# Designing an antibody Fv against minor tail protein

Target, minor tail protein: MLVRHVAVFDEFGNVHTFGPGDDVPGWARILITNPSVWDRVAESAEDDGPPPRSGKGSGEGPWRAYAAQKGVDVSEADGREEIIALLQAAGVSVE

Starting Fv, with heavy (H:) and light (L:) chains each numbered sequentially: VH: EVQLQESGPSLVKPSQTLSLTCSVTGDSITSGFWNWIRKFPGNKLEYMGYIFYTGNTGYSPSLKSRISITRDTSKNQHYLQLNSVTSEDTATYYCASQRIRNDEELRYWGQGTTLTVSS VL: DIVMTQSHKFMSTSVGHRVSITCKASQDVSFVVAWYQQKPGQSPKLLIYWADNRATGVPDRFTGSGSGTDFTLTISNVQSEDLADYFCQQGWSNSRTFGGGTKLEIK

Predicted starting complex, target first:
Amino acid sequence: MLVRHVAVFDEFGNVHTFGPGDDVPGWARILITNPSVWDRVAESAEDDGPPPRSGKGSGEGPWRAYAAQKGVDVSEADGREEIIALLQAAGVSVE
Amino acid sequence: EVQLQESGPSLVKPSQTLSLTCSVTGDSITSGFWNWIRKFPGNKLEYMGYIFYTGNTGYSPSLKSRISITRDTSKNQHYLQLNSVTSEDTATYYCASQRIRNDEELRYWGQGTTLTVSS
Amino acid sequence: DIVMTQSHKFMSTSVGHRVSITCKASQDVSFVVAWYQQKPGQSPKLLIYWADNRATGVPDRFTGSGSGTDFTLTISNVQSEDLADYFCQQGWSNSRTFGGGTKLEIK
């Protein structure tokens, strides 16, 4: 969750503001990549590395969340494999 | 570090089209928020418009009928075109950007290029 | 369009003093206001973003405050190198309008 107020500019040119306690929609979360504005839950189980490649939690959704956590823009990616390729190109662990 | 450099003519005649280039190094223009601003001789700044990393553009309402901002991602450049110029368009033109992911406002600025509209 | 008004076009002060530059928005812009410094012969430099956040590398004698329609840039312990024009800018609407500027002179 956020620890300070942020402003995000959407693709239509509209400004959206978020603060502590607000739900941040997925499109905005991707754009808020500065780690200092987020709660530091680095020991959280959901932040223990990349999603699995198969089974529970291996889908596109978890991989998009992982990319957002790592600050990699995957908004134009179509499907999990493209997301993984963008992460690898950015030097982010995918294993 | 991101660096921006404006280039183009220093003199344009009234009714012609002004065309300026912003060359970007240190970041890809497909990953940022790219803007044009101008400063008039009276020290007044005017925001002109932007091109978003998606390719979408937005323009100041006062310029919307005359302005076009485009890009060439292979050259890592974006462009300002302003049609039907008058002497009121004489200004120093800046390109500017904010960090990808929208962490700060217009952090990076080019050095500016002065353009005079005169007959 | 949202009009940003800096009521003082000129301000004069002395080294070591404190000065406050004001900016008023014609409508509510939340906290989405930035402040820029422009020294003679240079490009604008971001000082403050989102009303009260200092940009990287900006001395802590520069502080921003305000929300809604009333915003202030305060320079404490003014230095001779602070001779510049200062501009506010709203980022709430697509027009992203600048204030008219305040020129700070050092006696």

All structures and binding outcomes here were predicted from modeled interfaces, not measured.

## H:Glu105 to Gly

If H:Glu105 were mutated to Gly, predicted binding would probably be unchanged. Neither residue at this CDR-H3 position held a lasting target contact, although the pose shifted and H:Tyr50 gained a hydrogen bond to the backbone of target Phe12. The starting Fv remained the template, the running best on which each new design was built.

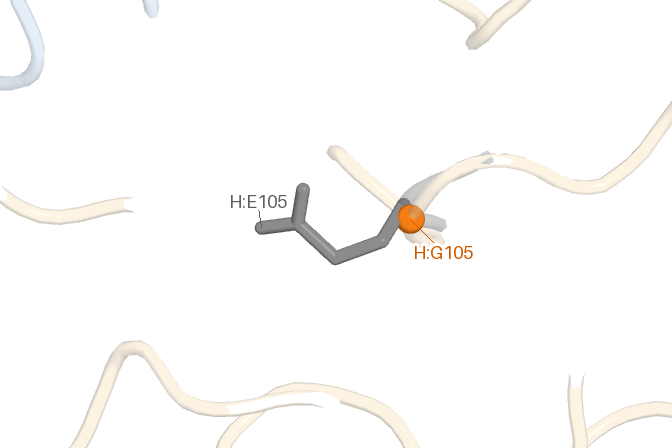
H:Glu105 to Gly, with the old side chain gray and the new one orange; target residues, blue when drawn, are out of range here. Throughout, dashed lines are the polar contacts of just the one model drawn; a bond that most other predictions lack is treated as absent in the text.

## H:Asn102 to Asp and L:Gly91 to Leu

For this binder, H:Asn102 to Asp with L:Gly91 to Leu was predicted to be binding-neutral. In CDR-L3, leucine reached target Phe9, but in the shifted pose H:Phe52 lost that same ring. In CDR-H3, H:Asp102 only grazed the target, as the asparagine had.

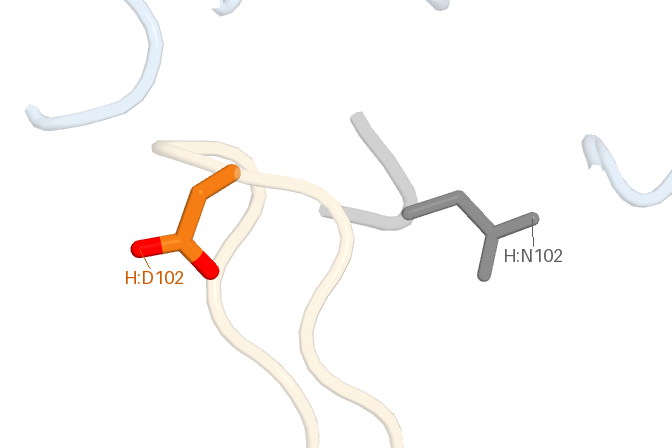
H:Asn102 to Asp, with no target residue near enough to draw.

## H:Asp103 to Asn

After H:Asp103 to Asn, predicted binding remained comparable. The pose moved and this CDR-H3 residue exchanged packing on target Asn34 for packing on Phe9, apparently an even trade.

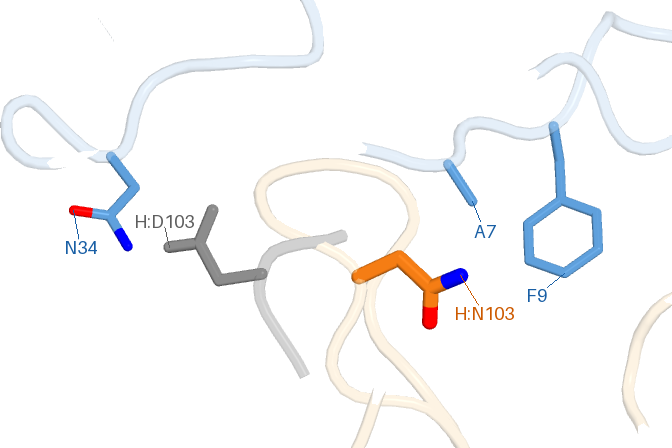
H:Asp103 to Asn beside target Ala7, Phe9 and Asn34.

## H:Asn102 to Asp, H:Asp103 to Ser and L:Gly91 to Leu

If H:Asn102 to Asp, H:Asp103 to Ser and L:Gly91 to Leu were combined, binding would be expected to improve. In a new pose, the formerly marginal position 102 settled against the target loop at Thr33 and Asn34. H:Asp102 hydrogen-bonded to the backbone of both and to the Thr33 side chain, while its own backbone paired with that of target Leu31. H:Ser103 gave up the Asn34 contact, and L:Leu91 packed against target Phe9.

Only the serine separated this design from the earlier neutral pair, so removing the neighboring carboxylate may have let H:Asp102 take over the loop. This design became the template.

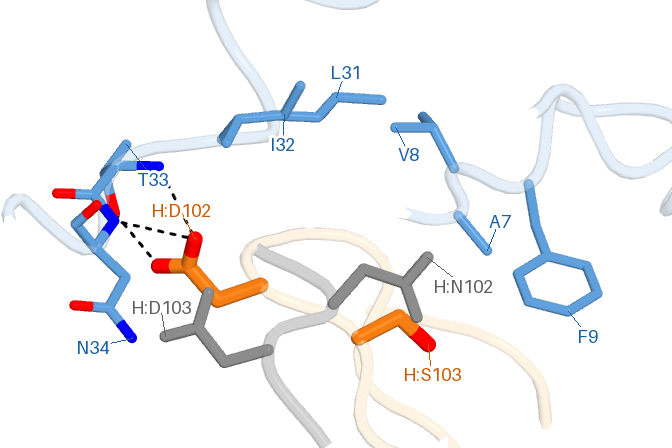
H:Asn102 to Asp and H:Asp103 to Ser, with target Ala7 through Phe9 and Leu31 through Asn34.

## L:Arg96 to Tyr

For this binder, L:Arg96 to Tyr hindered predicted binding. Where the CDR-L3 arginine had only brushed the target, tyrosine packed against Phe9 and hydrogen-bonded to the Gly13 backbone. However, the pose shifted, H:Phe33 lost target Phe9, and H:Asp102 lost its bonds to the Leu31 and Thr33 backbones. Those losses probably outweighed the local gain.

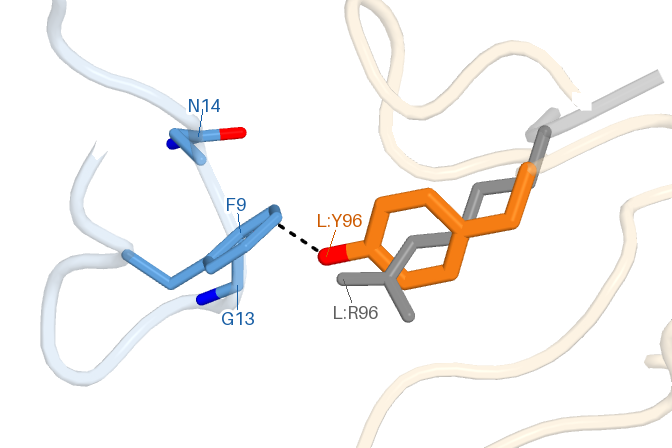
L:Arg96 to Tyr beside target Phe9, Gly13 and Asn14.

## H:Gly58 to Tyr

After H:Gly58 to Tyr, predicted binding improved. Neither residue at this CDR-H2 position steadily touched the target, suggesting an indirect effect. H:Phe52 gained packing on target Phe12 and Gly13, and H:Arg101 bonded to the Ile30 backbone, while H:Tyr50 and H:Asn56 lost hydrogen bonds. These exchanges did not clearly explain the gain. The tyrosine joined the template.

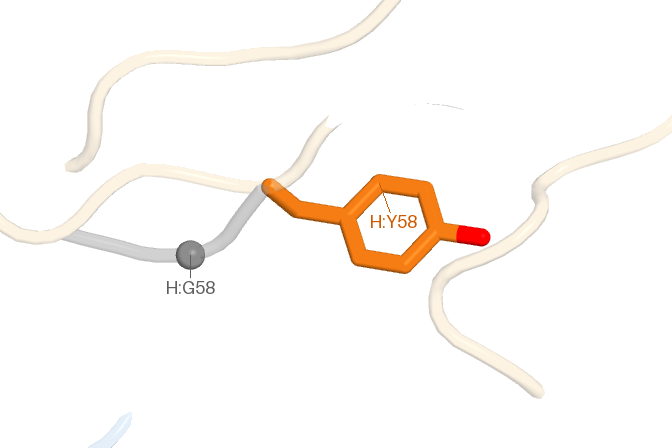
H:Gly58 to Tyr, with no target residue in range.

## H:Ile100 to Phe and H:Asp102 to Glu

If H:Ile100 to Phe and H:Asp102 to Glu were made together, predicted binding would be severely compromised. The pose changed, and phenylalanine lost the contact that isoleucine had made with target Leu31. Glutamate kept a hydrogen bond to target Thr33 but none to the backbone. Its extra methylene may have overshot the loop, though the bulky ring could have shared the blame.

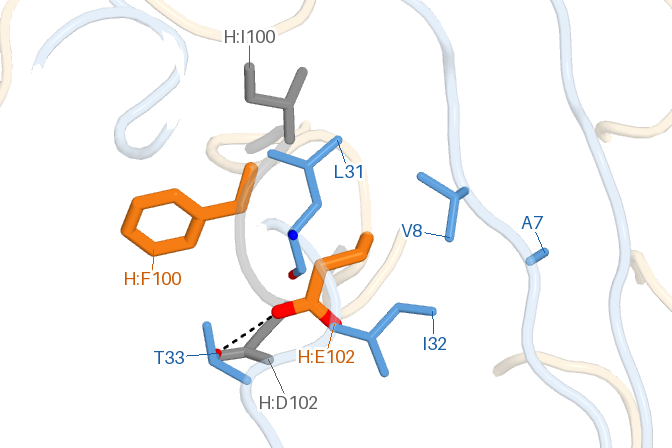
H:Ile100 to Phe and H:Asp102 to Glu near target Ala7, Val8 and Leu31 through Thr33.

## H:Phe52 to Leu, H:Gln98 to Leu and H:Arg101 to Ile

Together, H:Phe52 to Leu, H:Gln98 to Leu and H:Arg101 to Ile hindered modeled binding. Position 52 lost target Gly13, position 98 lost Phe9, and position 101 lost its bond to the Ile30 backbone. The unchanged H:Asp102 also lost bonds to target Leu31 and Thr33, suggesting that its grip depended on the surrounding residues. No single mutation could be blamed.

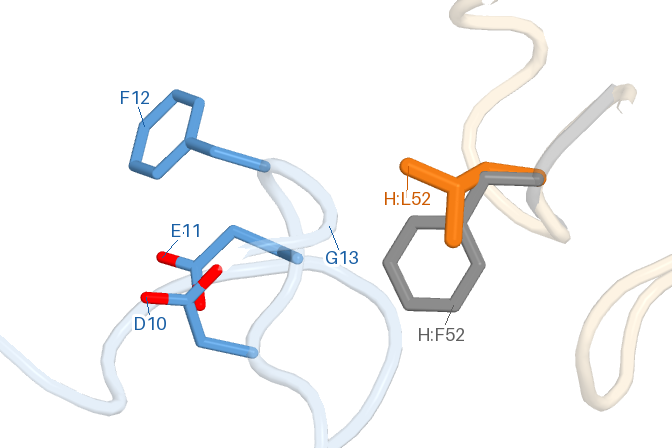
H:Phe52 to Leu beside target Asp10 through Gly13.

## H:Arg101 to Phe, L:Tyr49 to Asp and L:Trp92 to Phe

After H:Arg101 to Phe, L:Tyr49 to Asp and L:Trp92 to Phe, predicted binding deteriorated sharply. In the template, H:Arg101 had engaged target Ile30 and Thr33, L:Trp92 had covered Val15, and the framework residue L:Tyr49 had made no stable contact. The new design could not be placed reliably on the target, so contacts could not explain the drop.

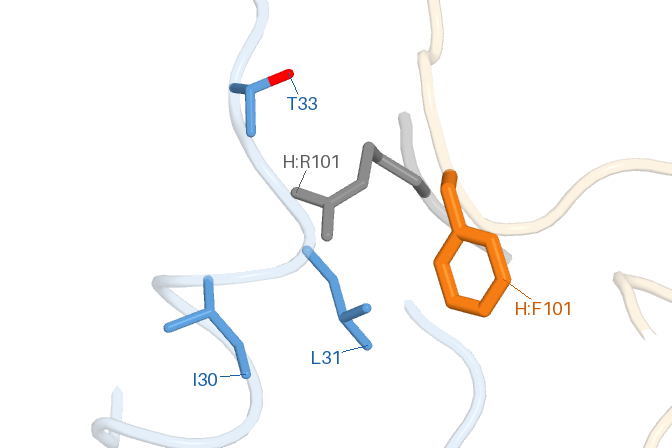
H:Arg101 to Phe, overlaid on the template's pose, with target Ile30, Leu31 and Thr33.

## H:Phe52 to Met

If H:Phe52 were mutated to Met, binding would be expected to stay about the same. Methionine preserved the CDR-H2 packing on target Glu11, Phe12 and Gly13, suggesting that a long, flexible nonpolar chain could stand in for the ring. The template kept phenylalanine.

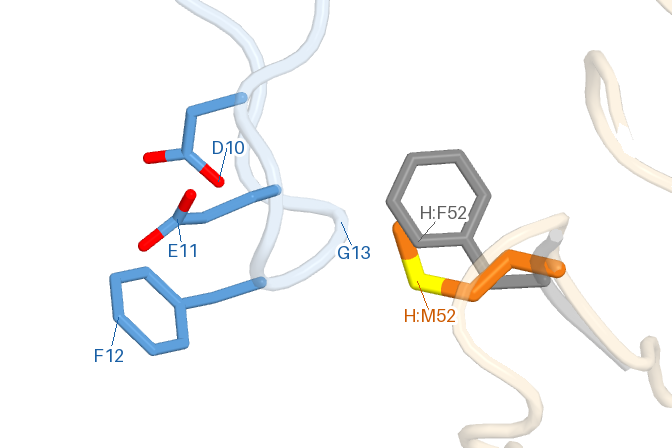
H:Phe52 to Met beside target Asp10 through Gly13.

## H:Gln98 to Phe, H:Asp102 to Leu and L:Asn53 to Trp

For this binder, combining H:Gln98 to Phe, H:Asp102 to Leu and L:Asn53 to Trp was predicted to hinder binding. Position 98 still met target Phe9, and L:Trp53 replaced a hydrogen bond to Arg4 with packing on Arg4, Ser36 and Val37. H:Leu102, whose side chain cannot hydrogen-bond, lost the whole network at target Leu31, Thr33 and Asn34. That was a plausible cause, though not an isolated one.

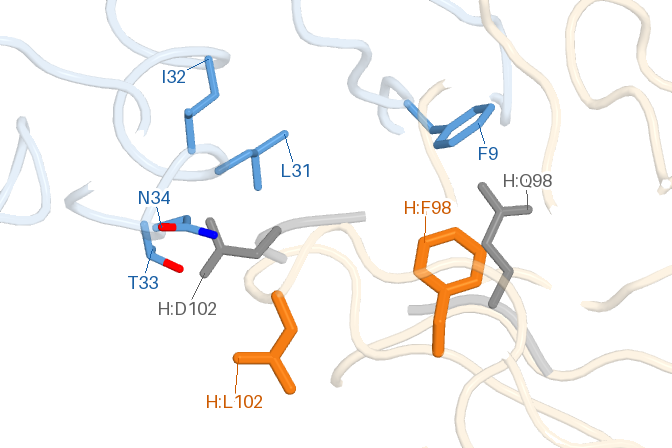
H:Gln98 to Phe and H:Asp102 to Leu, with target Phe9 and Leu31 through Asn34.

## H:Asp102 to Asn

After H:Asp102 to Asn alone, predicted binding deteriorated. Asparagine made the same contacts, so these did not explain the difference. Charge may have mattered, since a carboxylate generally accepts stronger hydrogen bonds from backbone NH and hydroxyl groups than a neutral amide does.

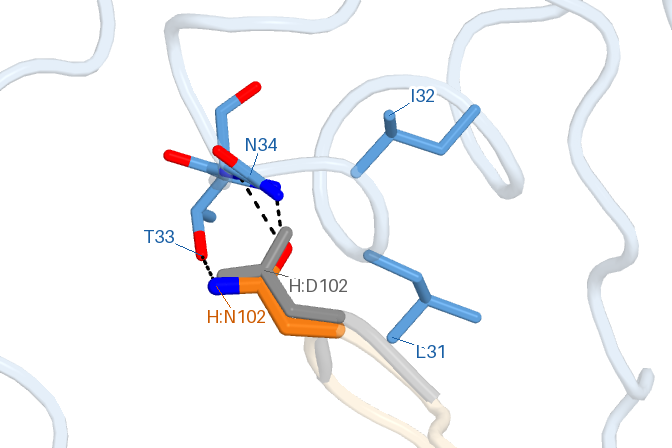
H:Asp102 to Asn beside target Leu31 through Asn34.

## H:Ile100 to Met

If H:Ile100 were mutated to Met, predicted binding would be little affected. Methionine lay against target Phe9 instead of Leu31, and H:Arg101 lost its bond to Ile30. One hydrophobic contact seemingly made up for another, and the template kept isoleucine.

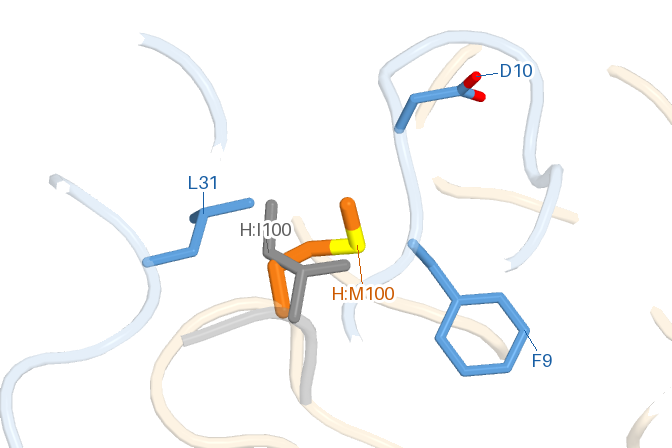
H:Ile100 to Met near target Phe9, Asp10 and Leu31.

## L:Phe31 to Val

For this binder, L:Phe31 to Val hindered predicted binding. The CDR-L1 ring had spanned target His5, Val6, Ala7 and Thr17, whereas valine reached only His5. It was probably too small to cover these strands, and a new hydrogen bond from L:Ser30 to Thr17 did not compensate. CDR-H3 also lost some packing on target Thr33 and Asn34.

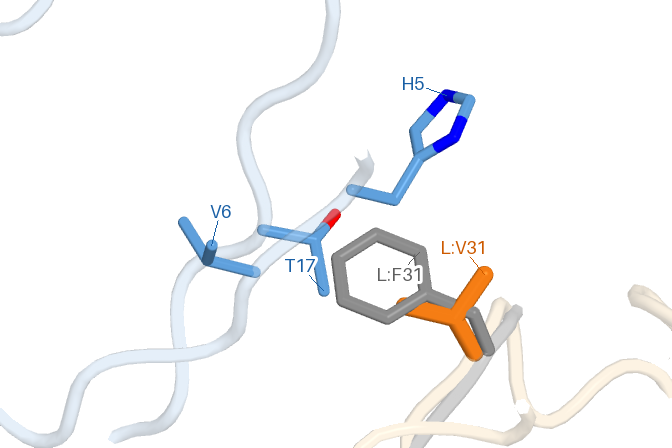
L:Phe31 to Val beside target His5, Val6 and Thr17.

## H:Glu105 to Gly and L:Asp52 to Ser

After H:Glu105 to Gly and L:Asp52 to Ser, predicted binding improved. Neither position held a target contact before or after. Next to the serine in CDR-L2, however, L:Asn53 gained a hydrogen bond to the target His5 backbone. L:Val32 also picked up Ala7, while H:Gln98 lost Phe9.

A subtle loop adjustment or the reduced negative charge may have helped. The glycine alone had been neutral, but on a different template, so credit could not be divided. Both mutations entered the template.

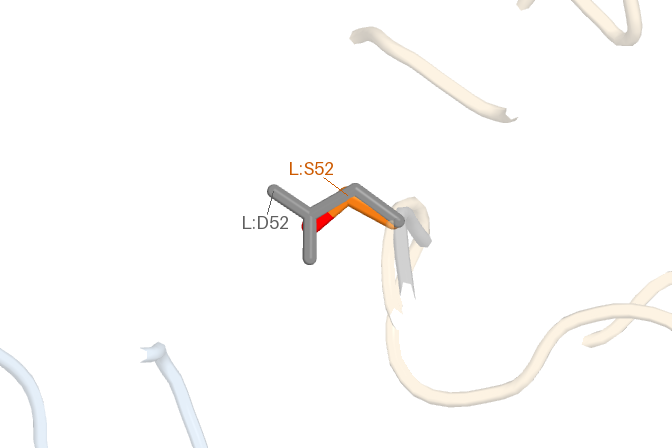
L:Asp52 to Ser, with no target residue close enough to show.

## H:Tyr108 to Phe

If H:Tyr108 were mutated to Phe, predicted binding would probably be untouched. Neither ring at this CDR-H3 position engaged the target, so the hydroxyl appeared dispensable. The template was unchanged.

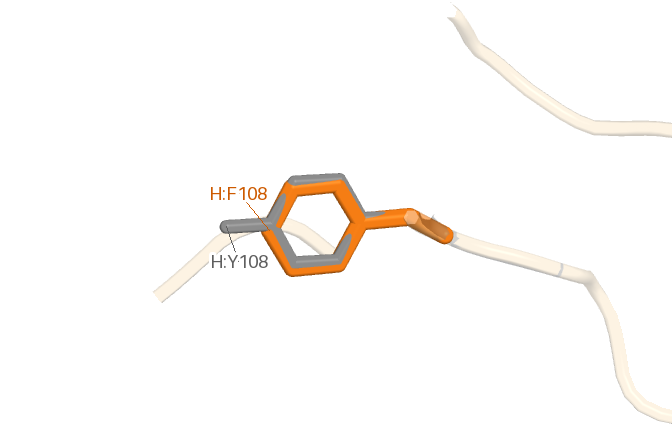
H:Tyr108 to Phe, with no target residue nearby.

## H:Arg101 to Gln, H:Glu104 to Ile and H:Arg107 to Phe

Together, H:Arg101 to Gln, H:Glu104 to Ile and H:Arg107 to Phe were computed to be binding-neutral. Glutamine kept the packing on target Thr33 and added a hydrogen bond to it, perhaps offset by the loss of the bond between L:Asn53 and target His5. The other two positions stayed out of steady contact, and none of the mutations was kept.

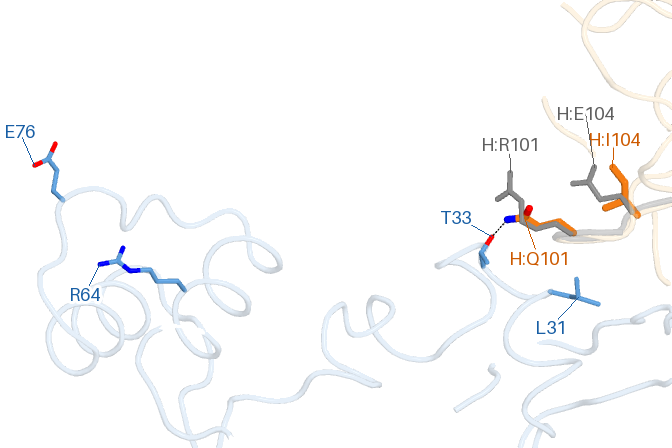
H:Arg101 to Gln and H:Glu104 to Ile, with target Leu31, Thr33, Arg64 and Glu76.

## H:Arg107 to Asn and L:Arg96 to Met

After H:Arg107 to Asn and L:Arg96 to Met, predicted binding deteriorated greatly. Before and after, the heavy-chain position made no stable contact and the light-chain position only skimmed target Phe9, so contacts did not account for the loss. Both designs that replaced L:Arg96 fared worse, hinting at a structural or electrostatic role.

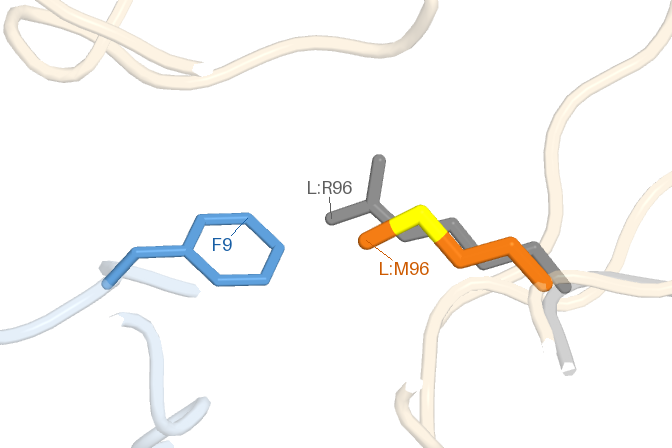
L:Arg96 to Met beside target Phe9.

## The resulting design and what the target favored

The best design carried H:Gly58 to Tyr, H:Asn102 to Asp, H:Asp103 to Ser, H:Glu105 to Gly, L:Asp52 to Ser and L:Gly91 to Leu. Its predicted binding was far better than that of the starting Fv, and its interface was modeled with moderate confidence.

Final sequence: VH: EVQLQESGPSLVKPSQTLSLTCSVTGDSITSGFWNWIRKFPGNKLEYMGYIFYTGNTYYSPSLKSRISITRDTSKNQHYLQLNSVTSEDTATYYCASQRIRDSEGLRYWGQGTTLTVSS VL: DIVMTQSHKFMSTSVGHRVSITCKASQDVSFVVAWYQQKPGQSPKLLIYWASNRATGVPDRFTGSGSGTDFTLTISNVQSEDLADYFCQQLWSNSRTFGGGTKLEIK

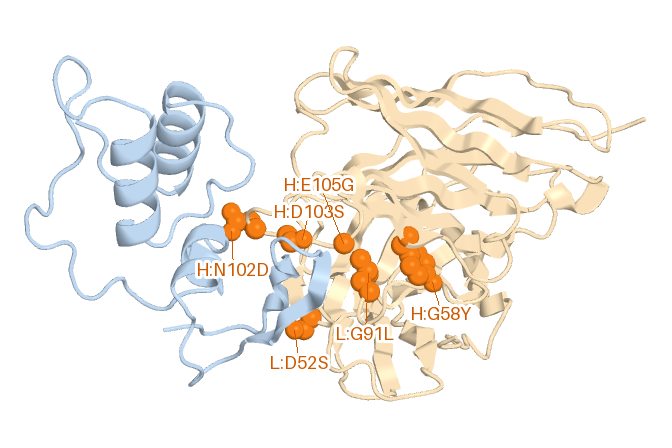
The final complex, with the target pale blue, the binder pale orange and side chains that differ from the start as orange spheres.

The predictions favored a short, negatively charged side chain against the target's Thr33 and Asn34 loop, supplied by H:Asp102 with serine beside it. Elsewhere they favored broad nonpolar coverage. L:Phe31, L:Val32, L:Trp50 and L:Trp92 lay over the target strands bearing Val6, Ala7, Phe9, Val15 and Thr17, while H:Phe33 and H:Phe52 covered Phe9 and Glu11 through Gly13. Methionine was tolerated in place of H:Phe52 or H:Ile100, as was glutamine, within a combination, in place of H:Arg101.

The predictions disfavored neutralizing H:Asp102 or shrinking L:Phe31, along with designs that lengthened H:Asp102, made it or H:Arg101 hydrophobic, or replaced L:Arg96. Positions outside direct contact were worth exploring, but added packing did not pay when it came at the cost of the hydrogen bonds around H:Asp102.